Side-chain substitutions in a minibinder against Aeropyrum Pcc1

The target was Pcc1 from Aeropyrum, a small protein annotated as a transcription factor.

Target sequence: MSYRARLRLCLGTDSEAIYRSLEAEARQRGPSKGVVKLGMDDGCVVLHIRARDLAGLRAITNSFLLLIHASLAAISGSATRGEERGLKDKSPH

Starting binder, 73 residues: NEEDFIVFDLNKPDSLFKSLKDYKDPIQFDLAPNQTFEIEVETKNGVYKYRFVPTKPGTFFFDFDKMKAFVVQ

The site comprised a target strand, Tyr3 to Cys10, and the neighboring helical face, Leu54 to Leu72. Binder strand 3 paired with the target strand, while binder strand 2 and nearby loops met the helix. Every structure and binding outcome described here was computed rather than measured. Each trial introduced substitutions into the best binder so far, called the reference, which was initially the starting design.

Trial 1. F29I + Q35L was predicted to diminish binding sharply. In binder strand 2, Phe29 had spanned target Leu9, Leu65, Ile68 and His69, whereas the smaller isoleucine retained only Leu65. Binder Leu35, in a loop, met target Leu11 as glutamine had. Target Arg58 lost its contacts with binder Asp25 and formed a salt bridge with binder Asp65 instead.

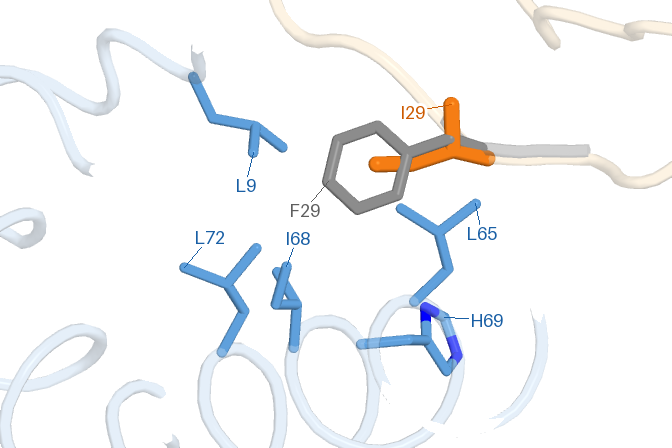
F29I, with the old side chain in gray, the new one in orange, and target Leu9, Leu65, Ile68, His69 and Leu72 in blue. These views use one predicted model apiece and draw its polar contacts as dashes; the description keeps to bonds found in a majority of the models.

Trial 2. N34W + E42D gave a much poorer predicted binder. Binder loop residue 34 still only grazed target Cys10, and Asp42 kept the backbone hydrogen bond to target Arg4. Elsewhere, binder Asp25 lost its backbone bond to target Arg58, and binder Phe29 left target Ile68. Contacts at the substituted positions did not explain so large a decline.

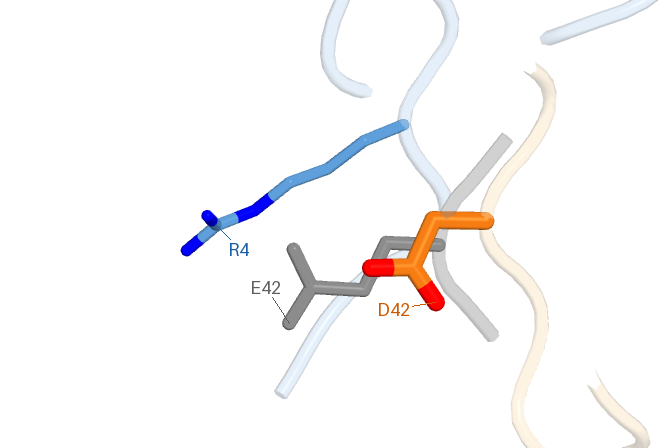
E42D beside target Arg4.

Trial 3. I27H + D30Y, both in strand 2, was disfavored by the calculation. Binder Ile27 had rested against target Arg58, Asn62 and Leu65; the more polar histidine met Leu66 instead. Binder Tyr30 lost the backbone hydrogen bond to target His69 and merely brushed Leu72. New bonds elsewhere, including one from binder Asp25 to target Asn62, apparently did not compensate.

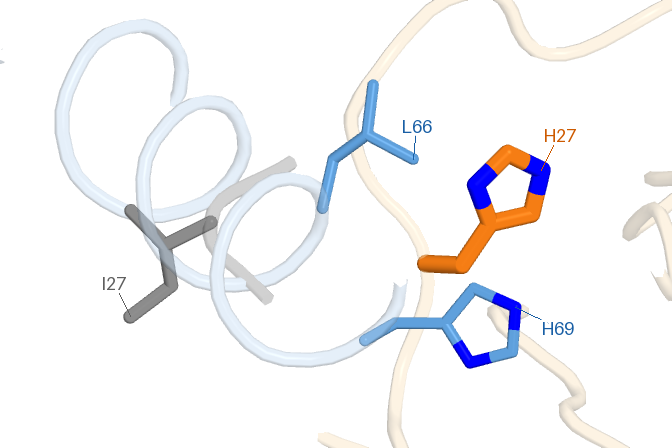
I27H with target Leu66 and His69, the old binder overlaid on the new pose.

Trial 4. With I39M + F64P, predicted affinity was far lower. Binder Met39 preserved the contact with target Leu7. The loop residue Phe64, however, had covered target Leu57, Arg58 and Thr61, while proline only skimmed Arg58 and Asn62, and the binder shifted. Removing a broad hydrophobic side chain and constraining the loop may both have contributed.

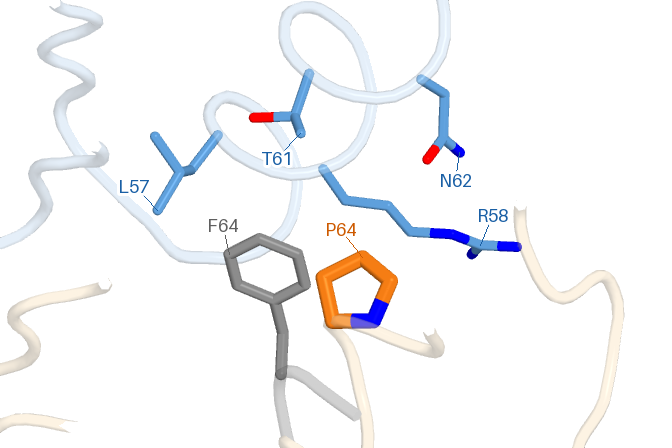
F64P near target Leu57, Arg58, Thr61 and Asn62.

Trial 5. F29S + N34A + K44R was predicted to be strongly deleterious, and the binder could not be placed reliably. Serine removed the ring that had bridged the target strand and helix, a plausible cost. The other substitutions altered binder loop residues that had lain against target Met1 (Lys44) or just reached Cys10 (Asn34).

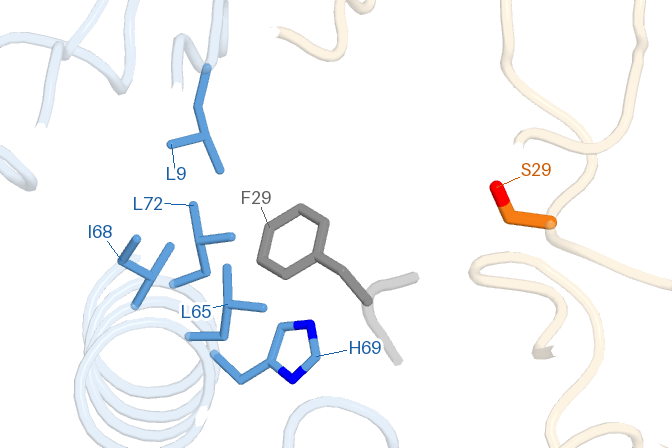
F29S overlaid on the reference pose, with target Leu9, Leu65, Ile68, His69 and Leu72.

Trial 6. D25H + F37Y produced a far poorer predicted binder with an uncertain binding mode. Histidine removed the binder carboxylate that had paired with target Arg58. In strand 3, tyrosine added a hydroxyl where binder Phe37 had sat among target Leu7, Leu9 and Leu65, possibly burying a polar group without a partner.

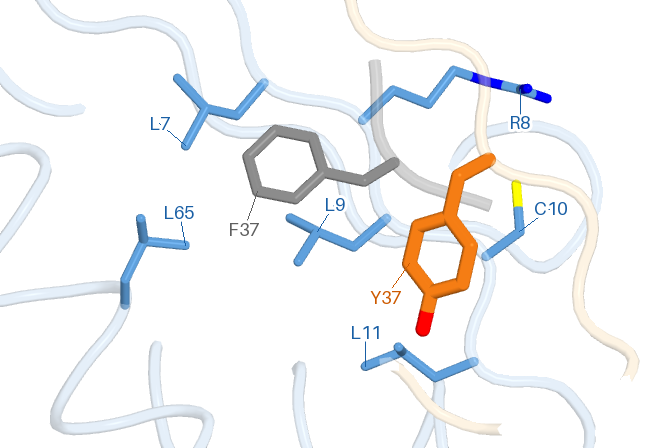
F37Y overlaid on the reference pose, with target Leu7 through Leu11 and Leu65.

Trial 7. The calculation strongly disfavored D25E + V41Y and returned no dependable complex. Glutamate kept the binder's charge near target Arg58 but lengthened its reach. Binder Val41, in strand 3, had only lightly touched target Arg4, Ala5 and Leu57, and there may have been too little room for tyrosine.

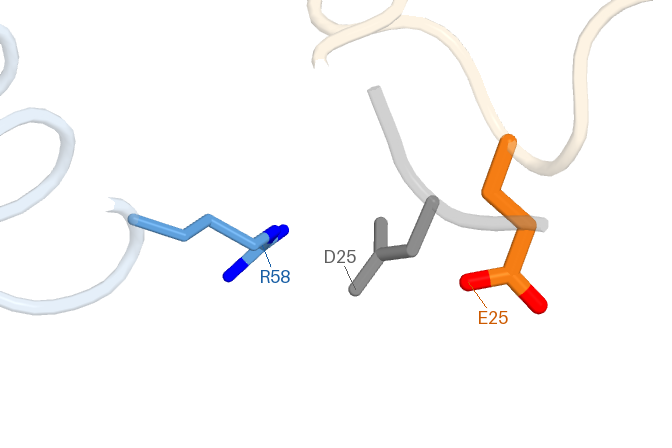
D25E overlaid on the reference pose, beside target Arg58.

Trial 8. Q28L + V41L lowered predicted affinity. Binder Leu41 made firmer contact with target Ala5, but Leu28 lost glutamine's marginal contacts with target Leu65 and His69. Target Arg58 again exchanged binder Asp25 for Asp65. The added hydrophobic surface brought no net predicted gain.

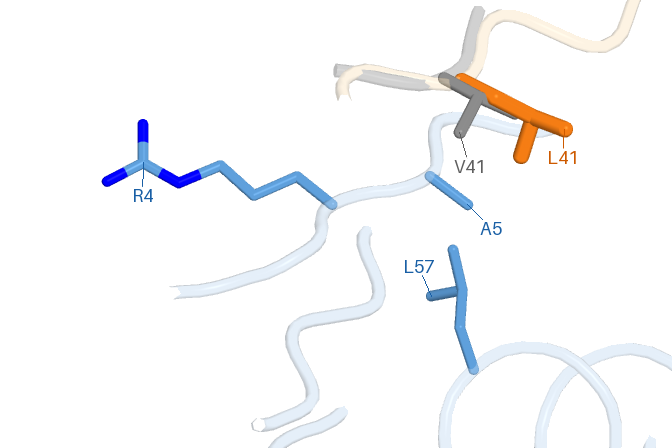
V41L with target Arg4, Ala5 and Leu57.

Trial 9. E40A + F64M was predicted to diminish binding. Binder Ala40 retained the backbone pairing with target Arg6 but could not form the salt bridge. Flexible Met64 kept the ring's contacts and also reached target Leu54, while binder Asp25 disengaged from target Arg58. The lost charge pairs offered a likelier explanation than lost packing.

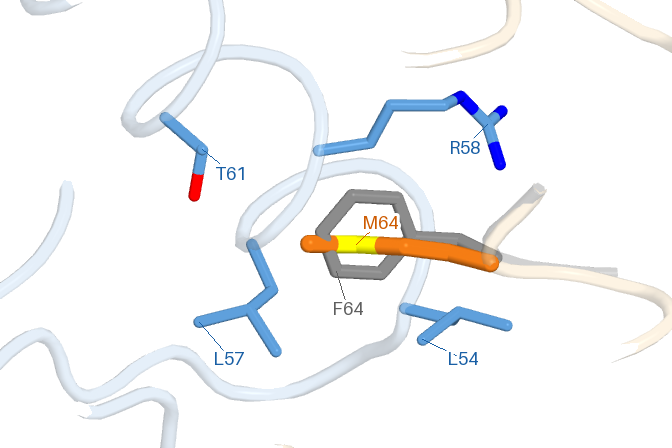
F64M against target Leu54, Leu57, Arg58 and Thr61.

Trial 10. F29K + D30I + E40A was predicted to be deleterious. Neither binder Lys29 nor Ile30 held a stable contact, so this end of strand 2 released target Leu9, Leu65, Ile68 and His69, and the binder moved. A charged lysine probably suited that largely nonpolar patch poorly. The salt bridge to target Arg6 was also lost.

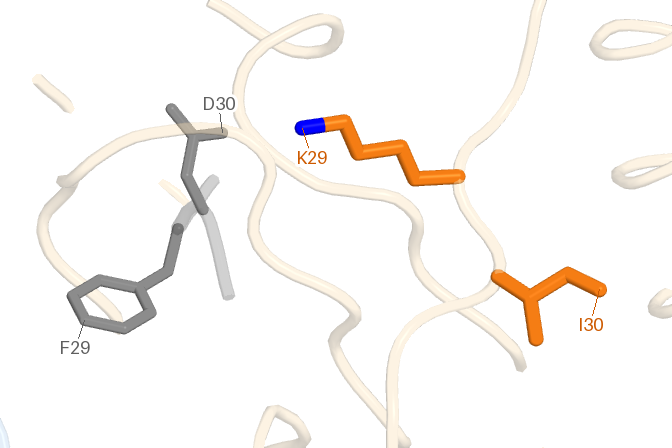
F29K and D30I, the old binder overlaid on the new pose, with no target residue near enough to draw.

Trial 11. For E38N + F64D, predicted affinity fell steeply and the binder's position was unresolved. Asparagine removed the charge with which binder Glu38 had paired with target Arg8. Aspartate replaced the ring over target Leu57, Arg58 and Thr61 with a short, charged group unlikely to cover the same surface. Either could have been responsible.

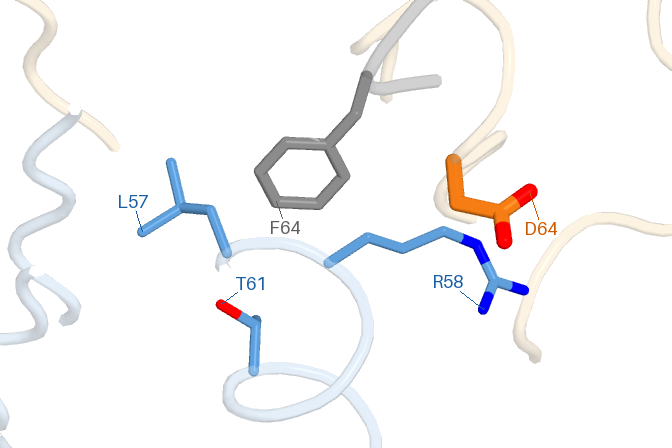
F64D overlaid on the reference pose, with target Leu57, Arg58 and Thr61.

Trial 12. F29Y + N34Q + I39V yielded a poorer predicted binder. Binder Tyr29 kept target Leu9 and Ile68 but lost Leu65 and His69, so preserving an aromatic ring did not preserve the fit. Binder Val39 still met target Leu7, Gln34 made no lasting contact, and Asp25 separated from target Arg58.

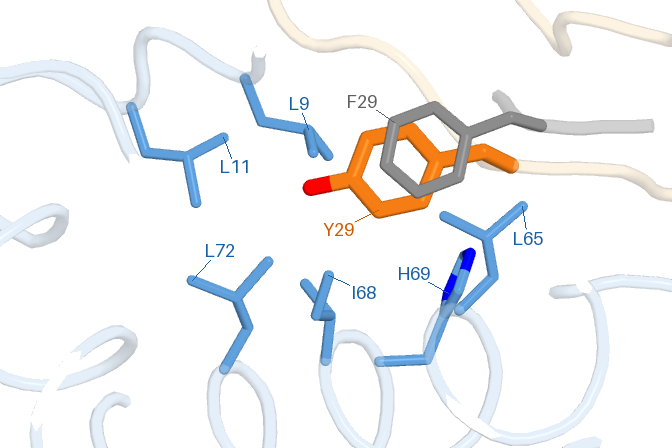
F29Y among target Leu9, Leu11, Leu65, Ile68, His69 and Leu72.

Trial 13. Q28L + D30N + Q35F was disfavored by the calculation. Binder Phe35 added target Leu72 to the existing Leu11 contact, while Leu28 remained peripheral. Backbone hydrogen bonds from binder residue 30 to target His69 and from binder Asp25 to target Arg58 disappeared, perhaps outweighing the extra packing.

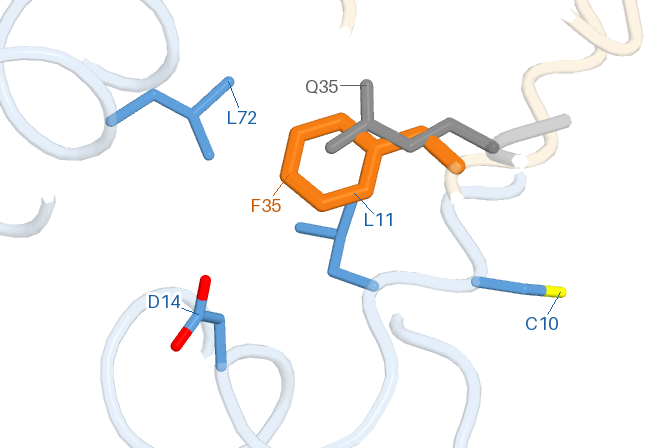
Q35F with target Cys10, Leu11, Asp14 and Leu72.

Trial 14. I27V + F37L + K44P was predicted to boost binding and became the reference. Binder Val27 kept target Arg58, Asn62 and Leu65 with a smaller branched side chain. Binder Leu37 retained only target Leu9, and Pro44 lay against target Tyr3 rather than Met1. Smaller nonpolar residues may have fitted more easily, and proline may have steadied the loop, but their contributions were not separated.

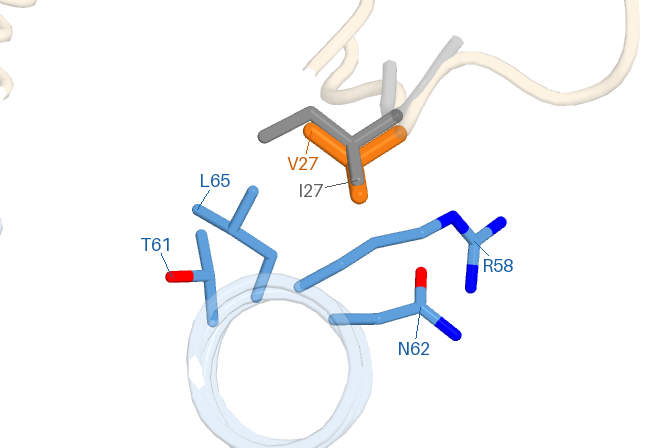
I27V against target Arg58, Thr61, Asn62 and Leu65.

Trial 15. Relative to the new reference, D25E + F29L + D30P greatly reduced predicted affinity. Binder Glu25 failed to engage target Arg58 despite its conserved charge. Binder Leu29 kept target Ile68 and His69 but lost Leu9 and Leu65, and Pro30 touched His69 without the former hydrogen bond. The binder shifted, possibly because proline distorted strand 2.

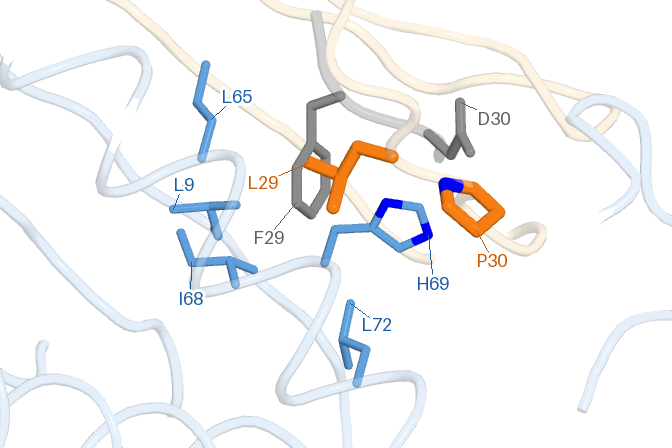
F29L and D30P with target Leu9, Leu65, Ile68, His69 and Leu72.

Trial 16. D25Q + L37G + V41Y was predicted to be highly deleterious, leaving no trustworthy placement. Glutamine removed the binder's charge beside target Arg58, and glycine removed the side chain that had met target Leu9. Tyrosine at binder position 41 accompanied a large decline for the second time, consistent with crowding, although it was never tested alone.

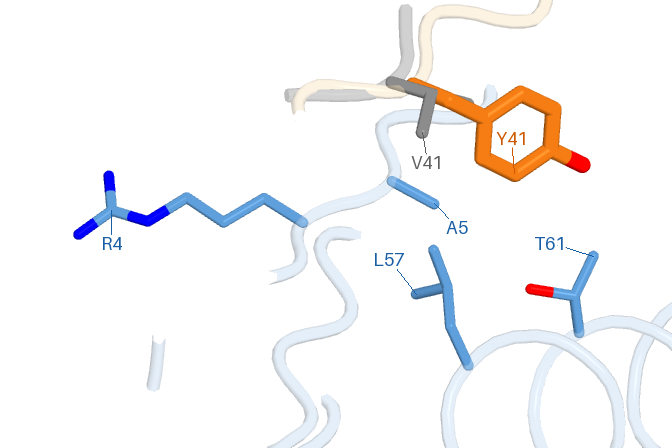
V41Y near target Arg4, Ala5, Leu57 and Thr61.

Trial 17. V27G + F29H + M67F gave a much poorer predicted binder whose orientation remained uncertain. Glycine removed the binder side chain facing target Arg58, Asn62 and Leu65, and may have loosened strand 2. Histidine put a polar ring in place of binder Phe29, while phenylalanine added bulk in strand 6, where Met67 had met target Leu54.

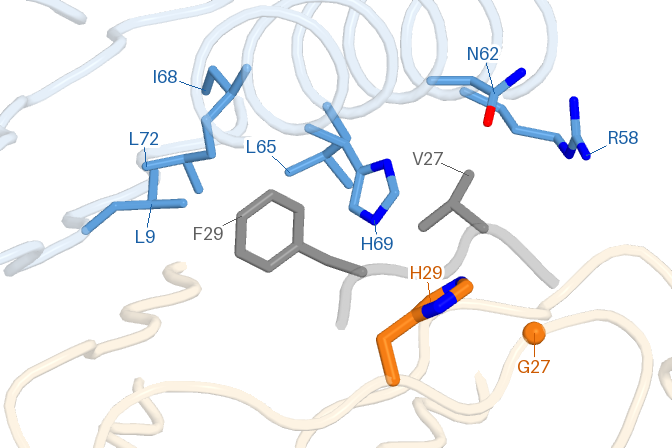
F29H and V27G overlaid on the reference pose, with target Leu9, Arg58, Asn62, Leu65, Ile68, His69 and Leu72.

Trial 18. D22K + F29Q was predicted to be beneficial and was adopted as the reference. Binder Gln29 kept target Leu9 and Leu65, presumably through its methylene groups, while giving up Ile68 and His69. Residue 22, in binder helix 1, had no persistent target contact before or after its charge reversal. The contacts did not explain the gain, but they showed that a ring at binder position 29 was dispensable in this background.

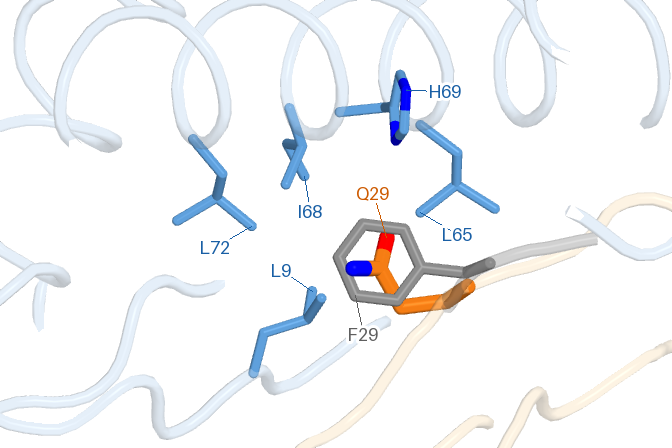
F29Q with target Leu9, Leu65, Ile68, His69 and Leu72.

Trial 19. E38W + V41G + E42R was strongly disfavored by the calculation, and no reliable complex emerged. All three lay in binder strand 3. Tryptophan removed the acidic partner of target Arg8, arginine placed a positive charge opposite target Arg4, and glycine may have weakened the strand between them.

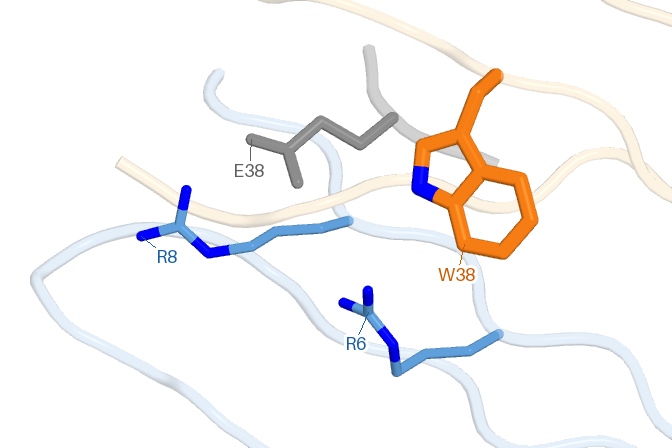
E38W overlaid on the reference pose, beside target Arg6 and Arg8.

The best design overall came from trial 18 and carried D22K + I27V + F29Q + F37L + K44P. It was a better predicted binder than the starting design, and its interface was modelled with confidence.

Final binder: NEEDFIVFDLNKPDSLFKSLKKYKDPVQQDLAPNQTLEIEVETPNGVYKYRFVPTKPGTFFFDFDKMKAFVVQ

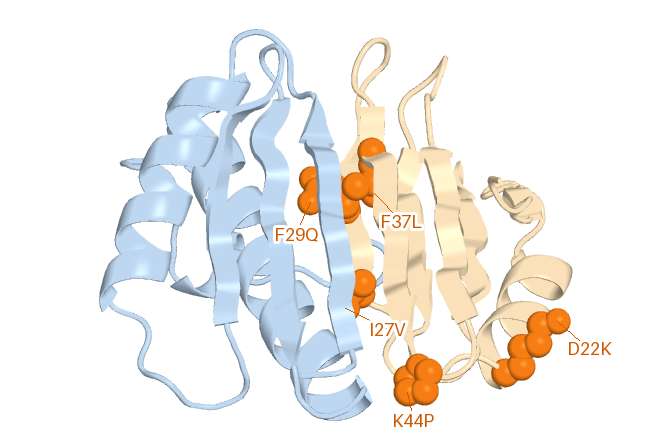
The final complex, with the target in pale blue, the binder in pale orange and side chains that differ from the start as orange spheres.

The predictions favored a binder that extended the target's sheet, with backbone hydrogen bonds from binder Thr36, Glu38, Glu40 and Glu42 to target Cys10, Arg8, Arg6 and Arg4, respectively. Glutamates at binder positions 38 and 40 complemented that arginine-rich edge. Moderately sized nonpolar residues, binder Leu37 and Ile39, met target Leu9 and Leu7, and binder Thr43 and Pro44 rested on target Tyr3.

Along the target helix, the favored binder residues were a small branched side chain at 27, phenylalanine at 64 and methionine at 67. Binder Asp25 was retained beside target Arg58, with a backbone hydrogen bond but no salt bridge in the final model. At binder position 29, both phenylalanine and glutamine reached target Leu9 and Leu65 together, which no other modelled replacement was seen to do.

The calculation disfavored binders that replaced Asp25, Asp30, Glu38 or Glu40, introduced glycine into the contacting strands, enlarged Val41, or put proline or aspartate at 64. Because every trial combined substitutions, these preferences remained inferences about individual positions.